The site on this glycosyl transferase family 2 target posed a mixed chemical problem. Its strands exposed hydrophobic side chains that needed covering, while a neighboring helix and loops presented charges and backbone groups that needed polar partners. The binder was a nanobody, numbered here sequentially along its chain, as is the target.

Target sequence: MSLDNLVSVIIPTYNSEKTIGICLESIKNQTYKNIEIIVVDKFSNDNTVEIAKKYTDKVFVINAKEM

Starting nanobody: QVQLVESGGGLVQPGGSLRLSCAASGSIFSRNVMGWYRQAPGKQRELVAHIDSDGDTNYADSVKGRFTISRDNAKNTVYLQMNSLKPEDTAVYYCNEWPSVDFPYIPPSAGSEDSWGQGTQVTVSS

In silico complex, binder last:
């Protein structure tokens, strides 16, 4: 009997619309499958959050002063 | 469960103004980051503006200086004042909210569901 522990991968983001898709795609392609992706966005003004939502529903936008 | 209702869209000539409203219900609105988004036909939804719980704002480059986001926590409402409208601003406008989290604690259900409303149509045409 084996137990696969959940691994939470926390990704802080800020104005990363050009790179976030590549980053999250590489995480999804890992051989260890019991993973949740959590994106904590630091109040971006580009499309970072909309792109991140294609890969996970755990996307959070925090206050500007909580960096 | 939070429900968001957008209103205030319409047809306006270039250079005109509109004010959008987004009423939220059933949430701790004052603690959340609120945002306006838009989706034009054949395009992906894009960020227009955010306002955080302290009232700090951020804008997409394409709308800076023309649009103003504001919030009224007593009415659980966020607004978008749109001035100097251009044909490229034509889109369906949506609001959304981002629940606050007590980092490092992130509840399992937080942020798990999109709660987009039907949006409000803005058309800028001569």
């Amino acid at each position: 009997m084996s137990l696969d522990n959940l691994v939470s991968v926390i990704i802080p983001t800020y104005n990363s619309e050009k790179t976030i898709g590549i980053c999250l795609e590489s995480i999804k392609n890992q051989t260890y499958k019991n993973i949740e992706i959590i994106v904590v966005d630091k109040f971006s003004n580009d499309n970072t959050v909309e792109i991140a939502k294609k890969y996970t529903d755990k996307v959070f936008v925090i206050n500007a002063k909580e960096m | 469960q939070v429900q968001l209702v957008e209103s205030g869209g319409g047809l306006v000539q270039p250079g005109g103004s509109l004010r959008l409203s987004c009423a939220a219900s059933g949430s701790i609105f004052s603690r959340n980051v609120m945002g306006w988004y838009r989706q034009a036909p054949g395009k992906q939804r894009e960020l227009v503006a955010h306002i955080d719980s302290d009232g700090d704002t951020n804008y997409a480059d394409s709308v800076k200086g023309r649009f103003t986001i504001s919030r009224d926590n007593a009415k659980n409402t966020v607004y978008l004042q749109m001035n100097s409208l251009k044909p490229e601003d034509t889109a369906v406008y949506y609001c959304n909210e981002w629940p606050s989290v007590d980092f490092p604690y992130i509840p399992p259900s937080a942020g798990s569901e999109d709660s987009w409303g039907q949006g409000t149509q803005v058309t800028v045409s001569s």

All structures and outcomes here were computed, and no affinity was measured. Each mutant was built from and compared with the template, meaning the best design so far. Residues belong to the nanobody unless marked as the target's.

## Mutant 1: I51Y

I51, in CDR2, only grazed target F43. Replacing it with tyrosine was predicted to weaken binding, and the starting template stayed. No reliable pose emerged. With so little direct contact at stake, the larger ring may have disturbed the nanobody's own packing.

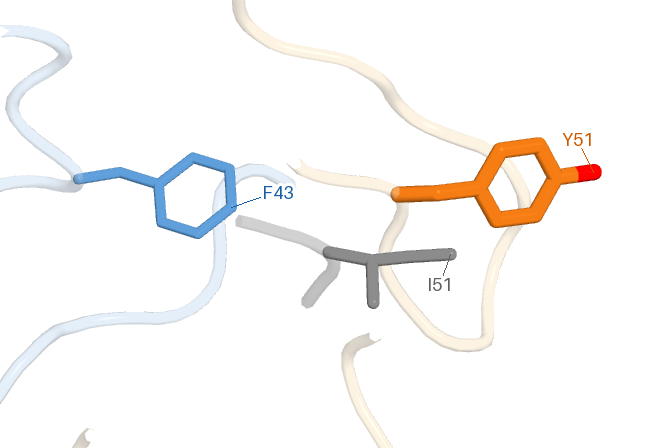
I51Y near target F43, with the old side chain gray, the new one orange and target residues blue. The close-ups each come from a single predicted structure, whose polar contacts are dashed; the text counts only contacts that most of the models share.

## Mutant 2: S53P

S53, in CDR2, hydrogen-bonded to target N63 through both backbone and side chain. Proline brought a predicted loss and was discarded. The complex could not be modelled with confidence, but proline lacks both a hydroxyl and a backbone NH, so it probably could not sustain those bonds.

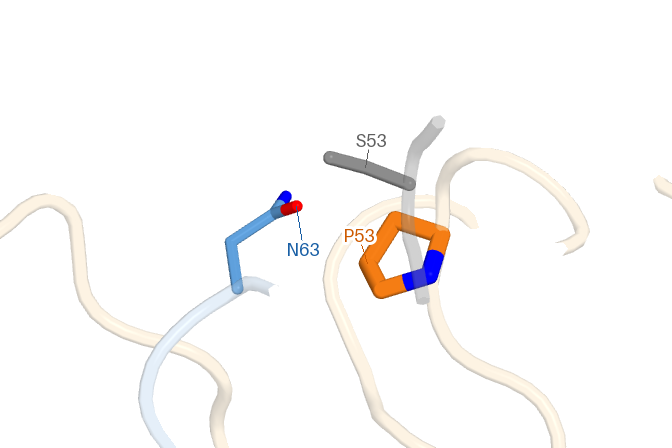
S53P beside target N63.

## Mutant 3: V33I, D52N, V101D, A110G

V33 in CDR1 lay against target F43, V61 and I62. D52 in CDR2 touched target F43 and N63 and bonded to the backbone of target A64. In CDR3, V101 and A110 rested on target F60.

The set was expected to reduce affinity sharply and was dropped. No dependable pose resulted. Placing aspartate against an aromatic ring was one plausible cost.

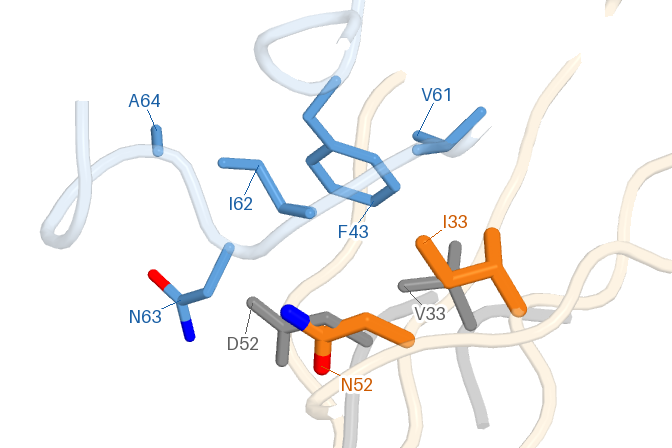
V33I and D52N with target F43, V61, I62, N63 and A64.

## Mutant 4: A110V

A110 leaned on target F60. The valine mutant was expected to be a stronger binder and became the template.

V110 itself made no lasting target contact. Elsewhere, framework R45 moved away from the like-charged target K53 and packed on target E50, and N58 gained a bond to the backbone of target S44, although P108 lost its bond to target K58. The benefit was probably indirect.

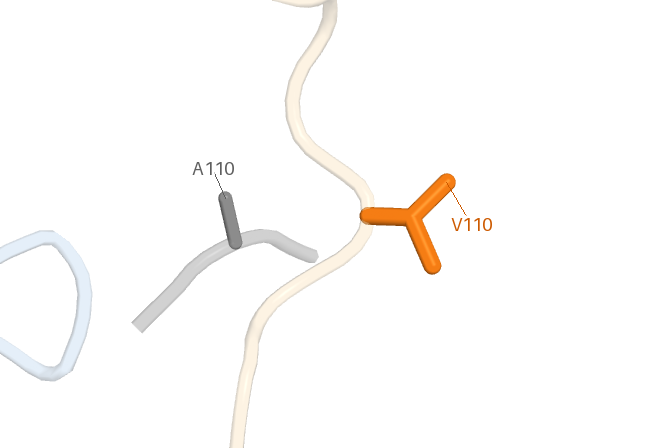
A110V, with the old binder laid onto the new pose and no target residue close enough to draw.

## Mutant 5: V33S, N58H, Y59N, W98V

V33 covered target F43 and V61. In CDR2, N58 bonded to the backbone of target F43 and S44, and Y59's backbone bonded to target N45. W98 in CDR3 spanned target V49, K53, V59 and V61.

A large predicted loss left the template unchanged. The pose was uncertain, though shrinking two hydrophobic side chains while altering N58 could have weakened both packing and hydrogen bonding.

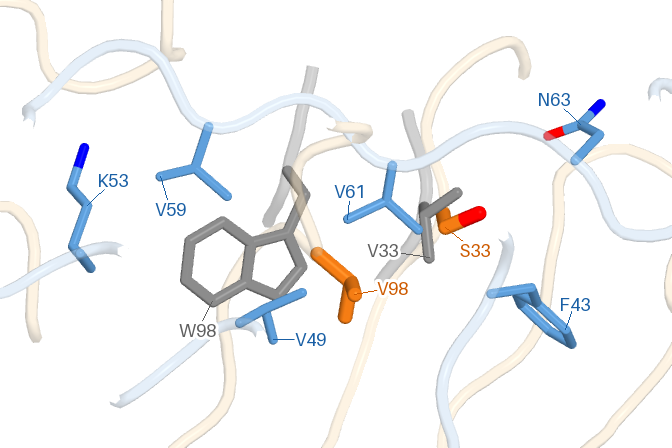
W98V and V33S laid onto the earlier pose, with target F43, V49, K53, V59 and V61.

## Mutant 6: V33I

V33 sat against target F43 and V61. Isoleucine alone was predicted to weaken binding and was not adopted.

I33 touched the same residues, but R45's packing on target E50, N58's bond to target S44 and W98's contact with target V59 disappeared. In this template, the extra carbon may have nudged the interface without adding useful coverage.

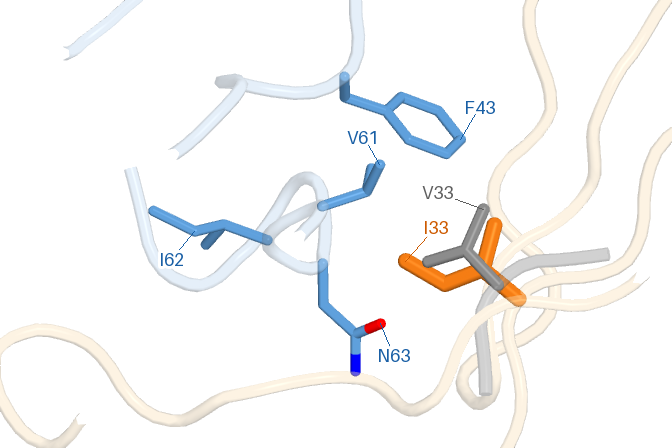
V33I near target F43, V61, I62 and N63.

## Mutant 7: S53N, D56I, P99N, D114Y

In CDR2, S53 bonded to target N63 and D56 touched target A64. In CDR3, P99 rested on target F60 and made a backbone-to-backbone bond with target V61, while D114 formed a salt bridge with target K53.

This was expected to be a much weaker binder and was set aside. No credible pose was found. Losing the salt bridge or proline's rigidity may have contributed.

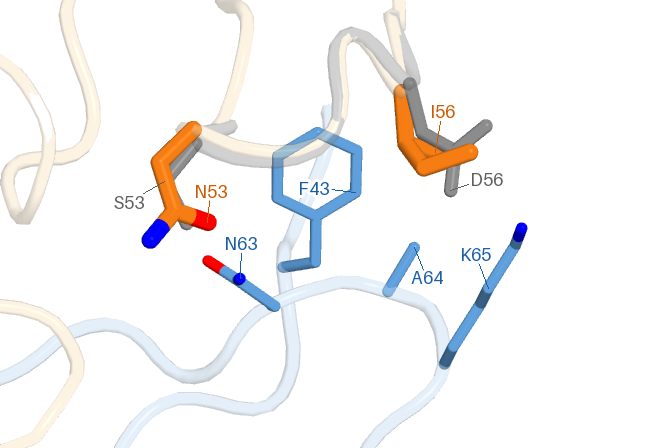
D56I and S53N laid onto the earlier pose, with target F43, N63, A64 and K65.

## Mutant 8: D56N, W98R, P108R, S109D

D56 touched target A64, and W98 covered target V49, K53, V59 and V61. In CDR3, P108 had no stable contact and S109 brushed target K58. Predicted affinity was essentially unchanged, so the template stayed.

R98 retained target V61 and formed a salt bridge with target E50. R108 paired with target E36 and bonded to target S8, N56 still touched target A64, and D109 had no steady partner. The new charge pairs may have offset reduced packing and the hydrogen bonds lost by S53 and N58.

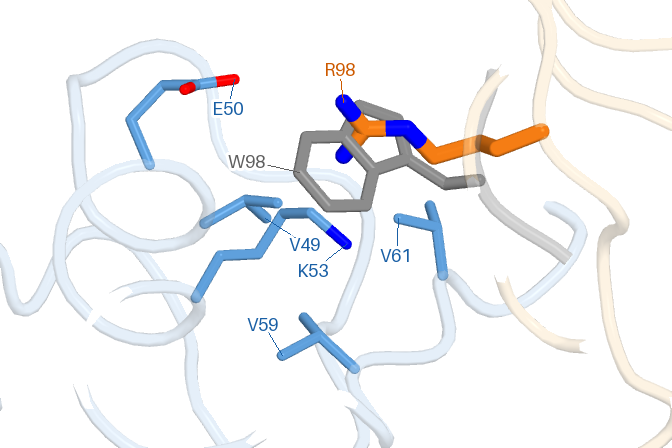
W98R with target V49, E50, K53, V59 and V61.

## Mutant 9: D56V, N58S, D102N, D114W

D56 touched target A64, and N58 bonded to the backbone of target F43 and S44. D102 in CDR3 lay near the like-charged target E66, while D114 paired with target K53.

The mutant was predicted to weaken binding greatly and was dropped. Its pose was unreliable. Any relief of repulsion at 102 was perhaps outweighed by shortening N58 and removing D114's charge.

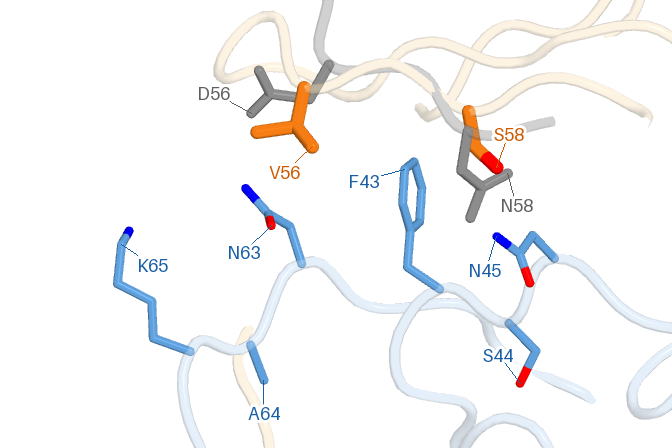
N58S and D56V with target F43, S44, N45, A64 and K65.

## Mutant 10: H50L, W98G, P99L, S100L

H50 in CDR2 packed against target F43 and bonded to the backbone of target S44. W98, P99 and S100 ran along target V59 to V61, with the latter two bonding to its backbone.

The result was a steep predicted loss, and the template stood. No trustworthy pose remained. Leucine side chains cannot hydrogen-bond and glycine covers almost nothing, so several supports probably went together.

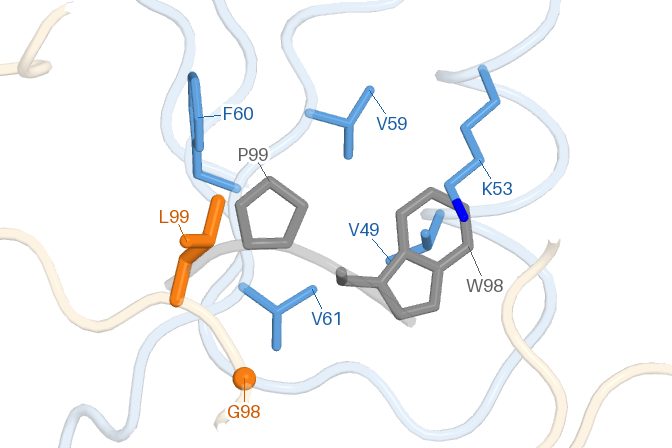
P99L and W98G with target V49, K53, V59, F60 and V61.

## Mutant 11: S53H, W98M, V101M, S109N

S53 bonded to target N63, W98 covered the target's helix and adjacent strand, V101 touched target F60, and S109 grazed target K58. These replacements were expected to reduce affinity and were not kept.

M101 reached further, adding target V40 and I62, while M98 gave up target V59 and N109 changed little. H53 had no steady partner, and H50 and D52 lost their bonds to the target backbone. A loosened CDR2 may have outweighed the extra packing.

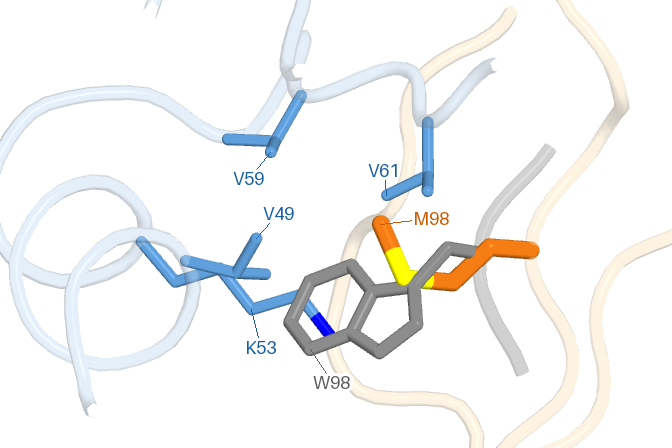
W98M with target V49, K53, V59 and V61.

## Mutant 12: V33I, W98R, P108I, S112Q

V33 touched target F43 and V61, and W98 covered target V49, K53, V59 and V61. P108 lacked a steady partner, and S112 in CDR3 skimmed target K53 and D57. The combination was expected to enhance affinity and became the template.

I108 packed against target I38, and its backbone bonded to target K58. Q112 lay on target F60 and made a backbone bond with target D57. R98 replaced R45 as the salt-bridge partner of target E50, while I33 kept valine's contacts. Since V33I alone had brought a predicted loss, the CDR3 replacements were the likelier source of the gain, though none was isolated.

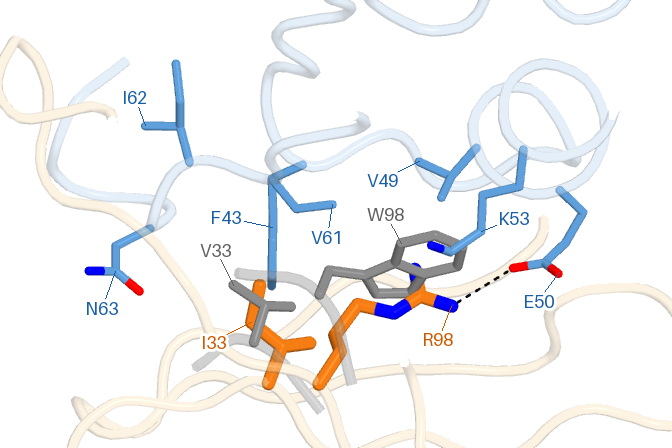
W98R and V33I with target F43, V49, E50, K53 and V61.

## Mutant 13: D54S

D54, in CDR2, rested against target K65. Serine produced a predicted loss, so aspartate stayed.

S54 made no persistent contact, S100 and V101 lost bonds to target N63, and R98 sat near the like-charged target K53. D52 and S53 regained contacts with target N63, but these apparently did not make up for the changes, including removal of an acid beside a lysine.

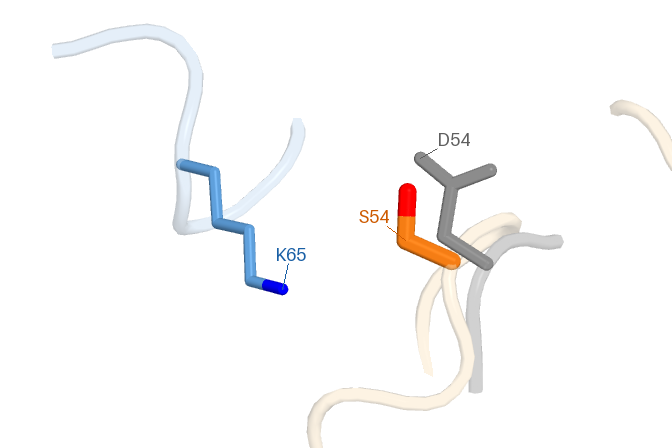
D54S beside target K65.

## Mutant 14: R31F, T57N, Y59F, I108Q

R31 in CDR1 and T57 in CDR2 only brushed target N63 and F43, respectively. Y59's backbone bonded to target N45, and I108 engaged target I38 and K58. This mutant was expected to be a far weaker binder and was discarded.

F31 and N57 offered little contact, and F59 preserved the backbone bond. Q108 lost isoleucine's contacts, while D52 and N58 lost interactions with target F43. Glutamine probably suited the hydrophobic target I38 poorly, though the other replacements could share responsibility.

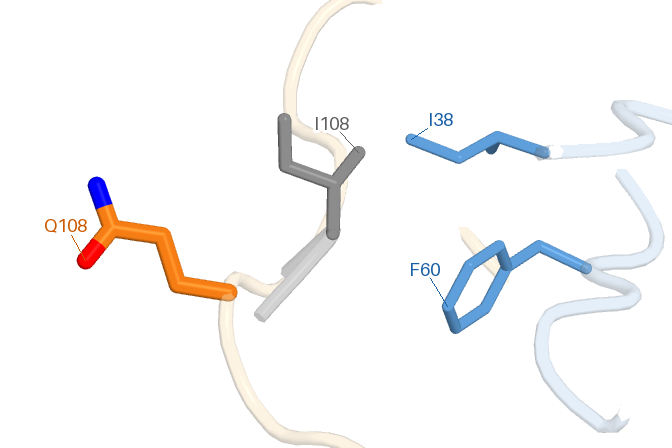
I108Q with target I38 and F60.

## Mutant 15: I28D, D54S, Y59S, E113K

I28 in CDR1 and E113 in CDR3 had no steady target partners. D54 touched target K65, and Y59's backbone bonded to target N45. Together, the replacements were predicted to strengthen binding, making this the new template.

D28 and K113 also lacked partners, S54 grazed target N63, and S59 kept the backbone bond. D56 now formed a salt bridge with target K65, perhaps covering for the aspartate whose removal alone had been unfavorable. However, R98 lost its bridge to target E50, and the contacts only partly explained the gain.

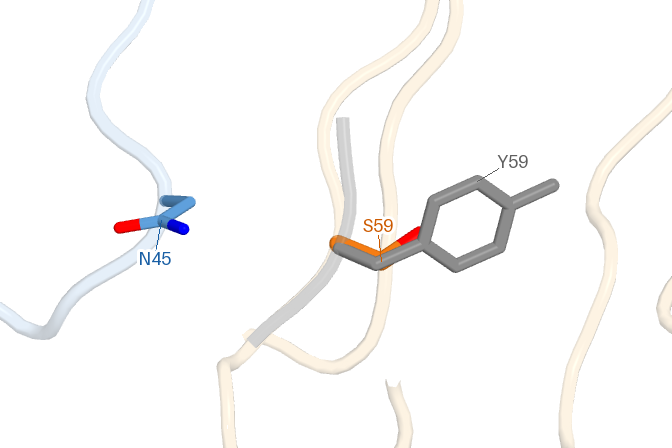
Y59S beside target N45.

## Mutant 16: S54D, D56N, V110R, Q112S

S54 grazed target N63, D56 paired with target K65, and V110 had no steady partner. Q112 covered target F60 and V61 and bonded to the latter's backbone. A predicted loss followed, and the template was retained.

D54 touched target K65, but the salt bridge was gone as N56 shifted to target A64. R110 found no partner. S112 kept target F60 and bonded to the backbone of target D57 and V59 instead of V61. The lost charge pair may have mattered, as may F103's lost contact with target M67.

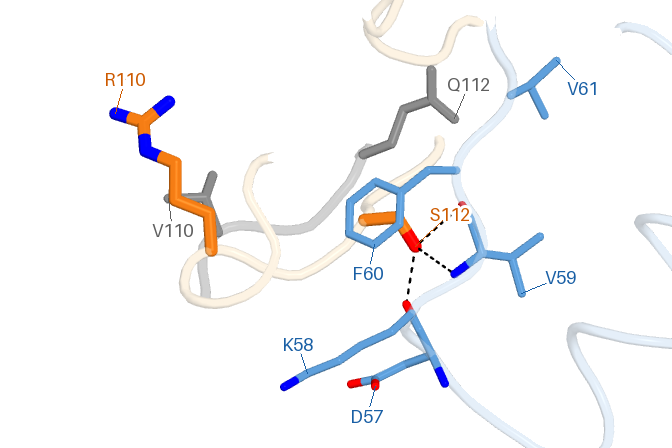
Q112S and V110R with target D57, K58, V59, F60 and V61.

## Mutant 17: I33Q, S53K, D56S, P107T

I33 touched target V61, S53 bonded to target N63, D56 paired with target K65, and P107 in CDR3 lay on target F60. The set was expected to reduce affinity substantially and was dropped.

No firm pose emerged. Adding a lysine while removing an acid probably suited the surroundings of target K65 poorly, and both hydrophobic contacts were also put at risk.

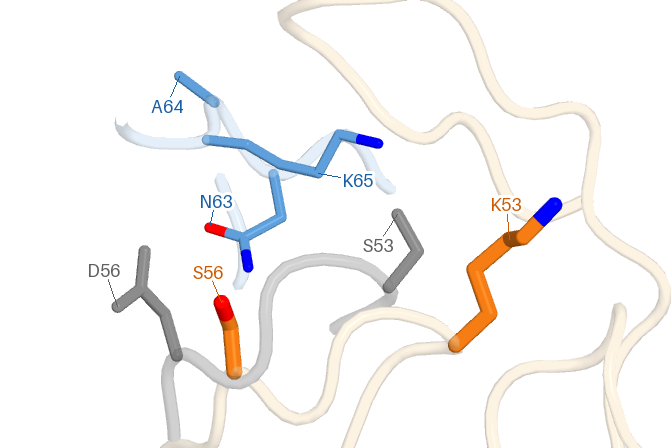
D56S and S53K with target N63, A64 and K65.

## Mutant 18: D52Q, N58L, I108W, G111I

D52 and N58 packed against target F43 and bonded to the backbone of target A64 and F43, respectively. I108 engaged target I38 and K58, while G111 in CDR3 skimmed target F60. The predicted loss was large, and the template remained.

The pose shifted. Q52 bonded to the backbone of target F43 and S44, L58 touched target N45 and D46, W108 reached target I10, I38 and V40, and I111 met target D57. H50 lost its hold on target F43 and S44. The added bulk may have displaced a better-fitting arrangement.

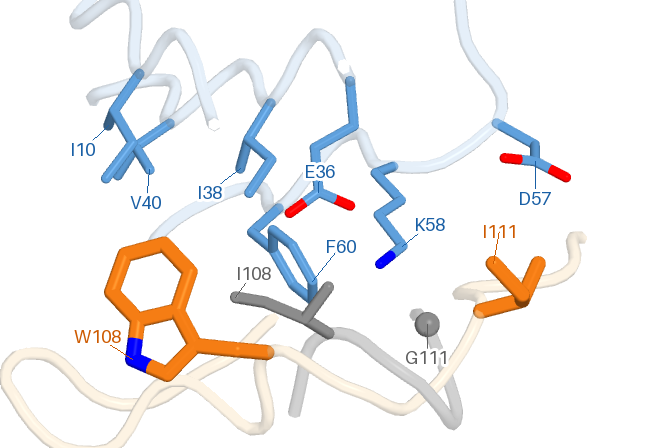
I108W and G111I with target I10, I38, V40, D57, K58 and F60.

## What the target wants

Mutant 15 was the best design overall, expected to be a far stronger binder than the start. It carried I28D, V33I, D54S, Y59S, W98R, P108I, A110V, S112Q and E113K.

Final nanobody: QVQLVESGGGLVQPGGSLRLSCAASGSDFSRNIMGWYRQAPGKQRELVAHIDSSGDTNSADSVKGRFTISRDNAKNTVYLQMNSLKPEDTAVYYCNERPSVDFPYIPISVGQKDSWGQGTQVTVSS

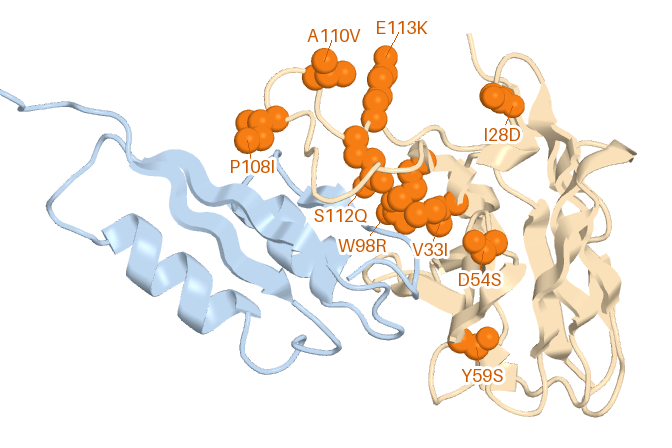
The final complex, with the target pale blue, the binder pale orange and side chains that differ from the start as orange spheres.

The predictions favored hydrophobic cover from CDR3 over the target's strands. V101, I106, P107 and Q112 surrounded target F60, F103 reached target V40 and I62, and I108 covered target I38. Position 33 supplied an aliphatic contact with target V61. Position 98 accommodated tryptophan or arginine, although arginine's salt bridge did not persist.

Along the target's loops, they favored precisely placed polar groups: H50, D52 and N58 around target F43, bonding to the target backbone, and a small S53 at target N63. Position 59 bonded through its backbone and tolerated serine. Aspartates at 56 and 114 complemented target K65 and K53.

The predictions disfavored tyrosine at 51 and proline at 53. Sets that removed CDR2 hydrogen bonds or D114's charge, shrank position 98 drastically, or put glutamine or tryptophan at 108 also fared poorly, though those replacements were never tested alone.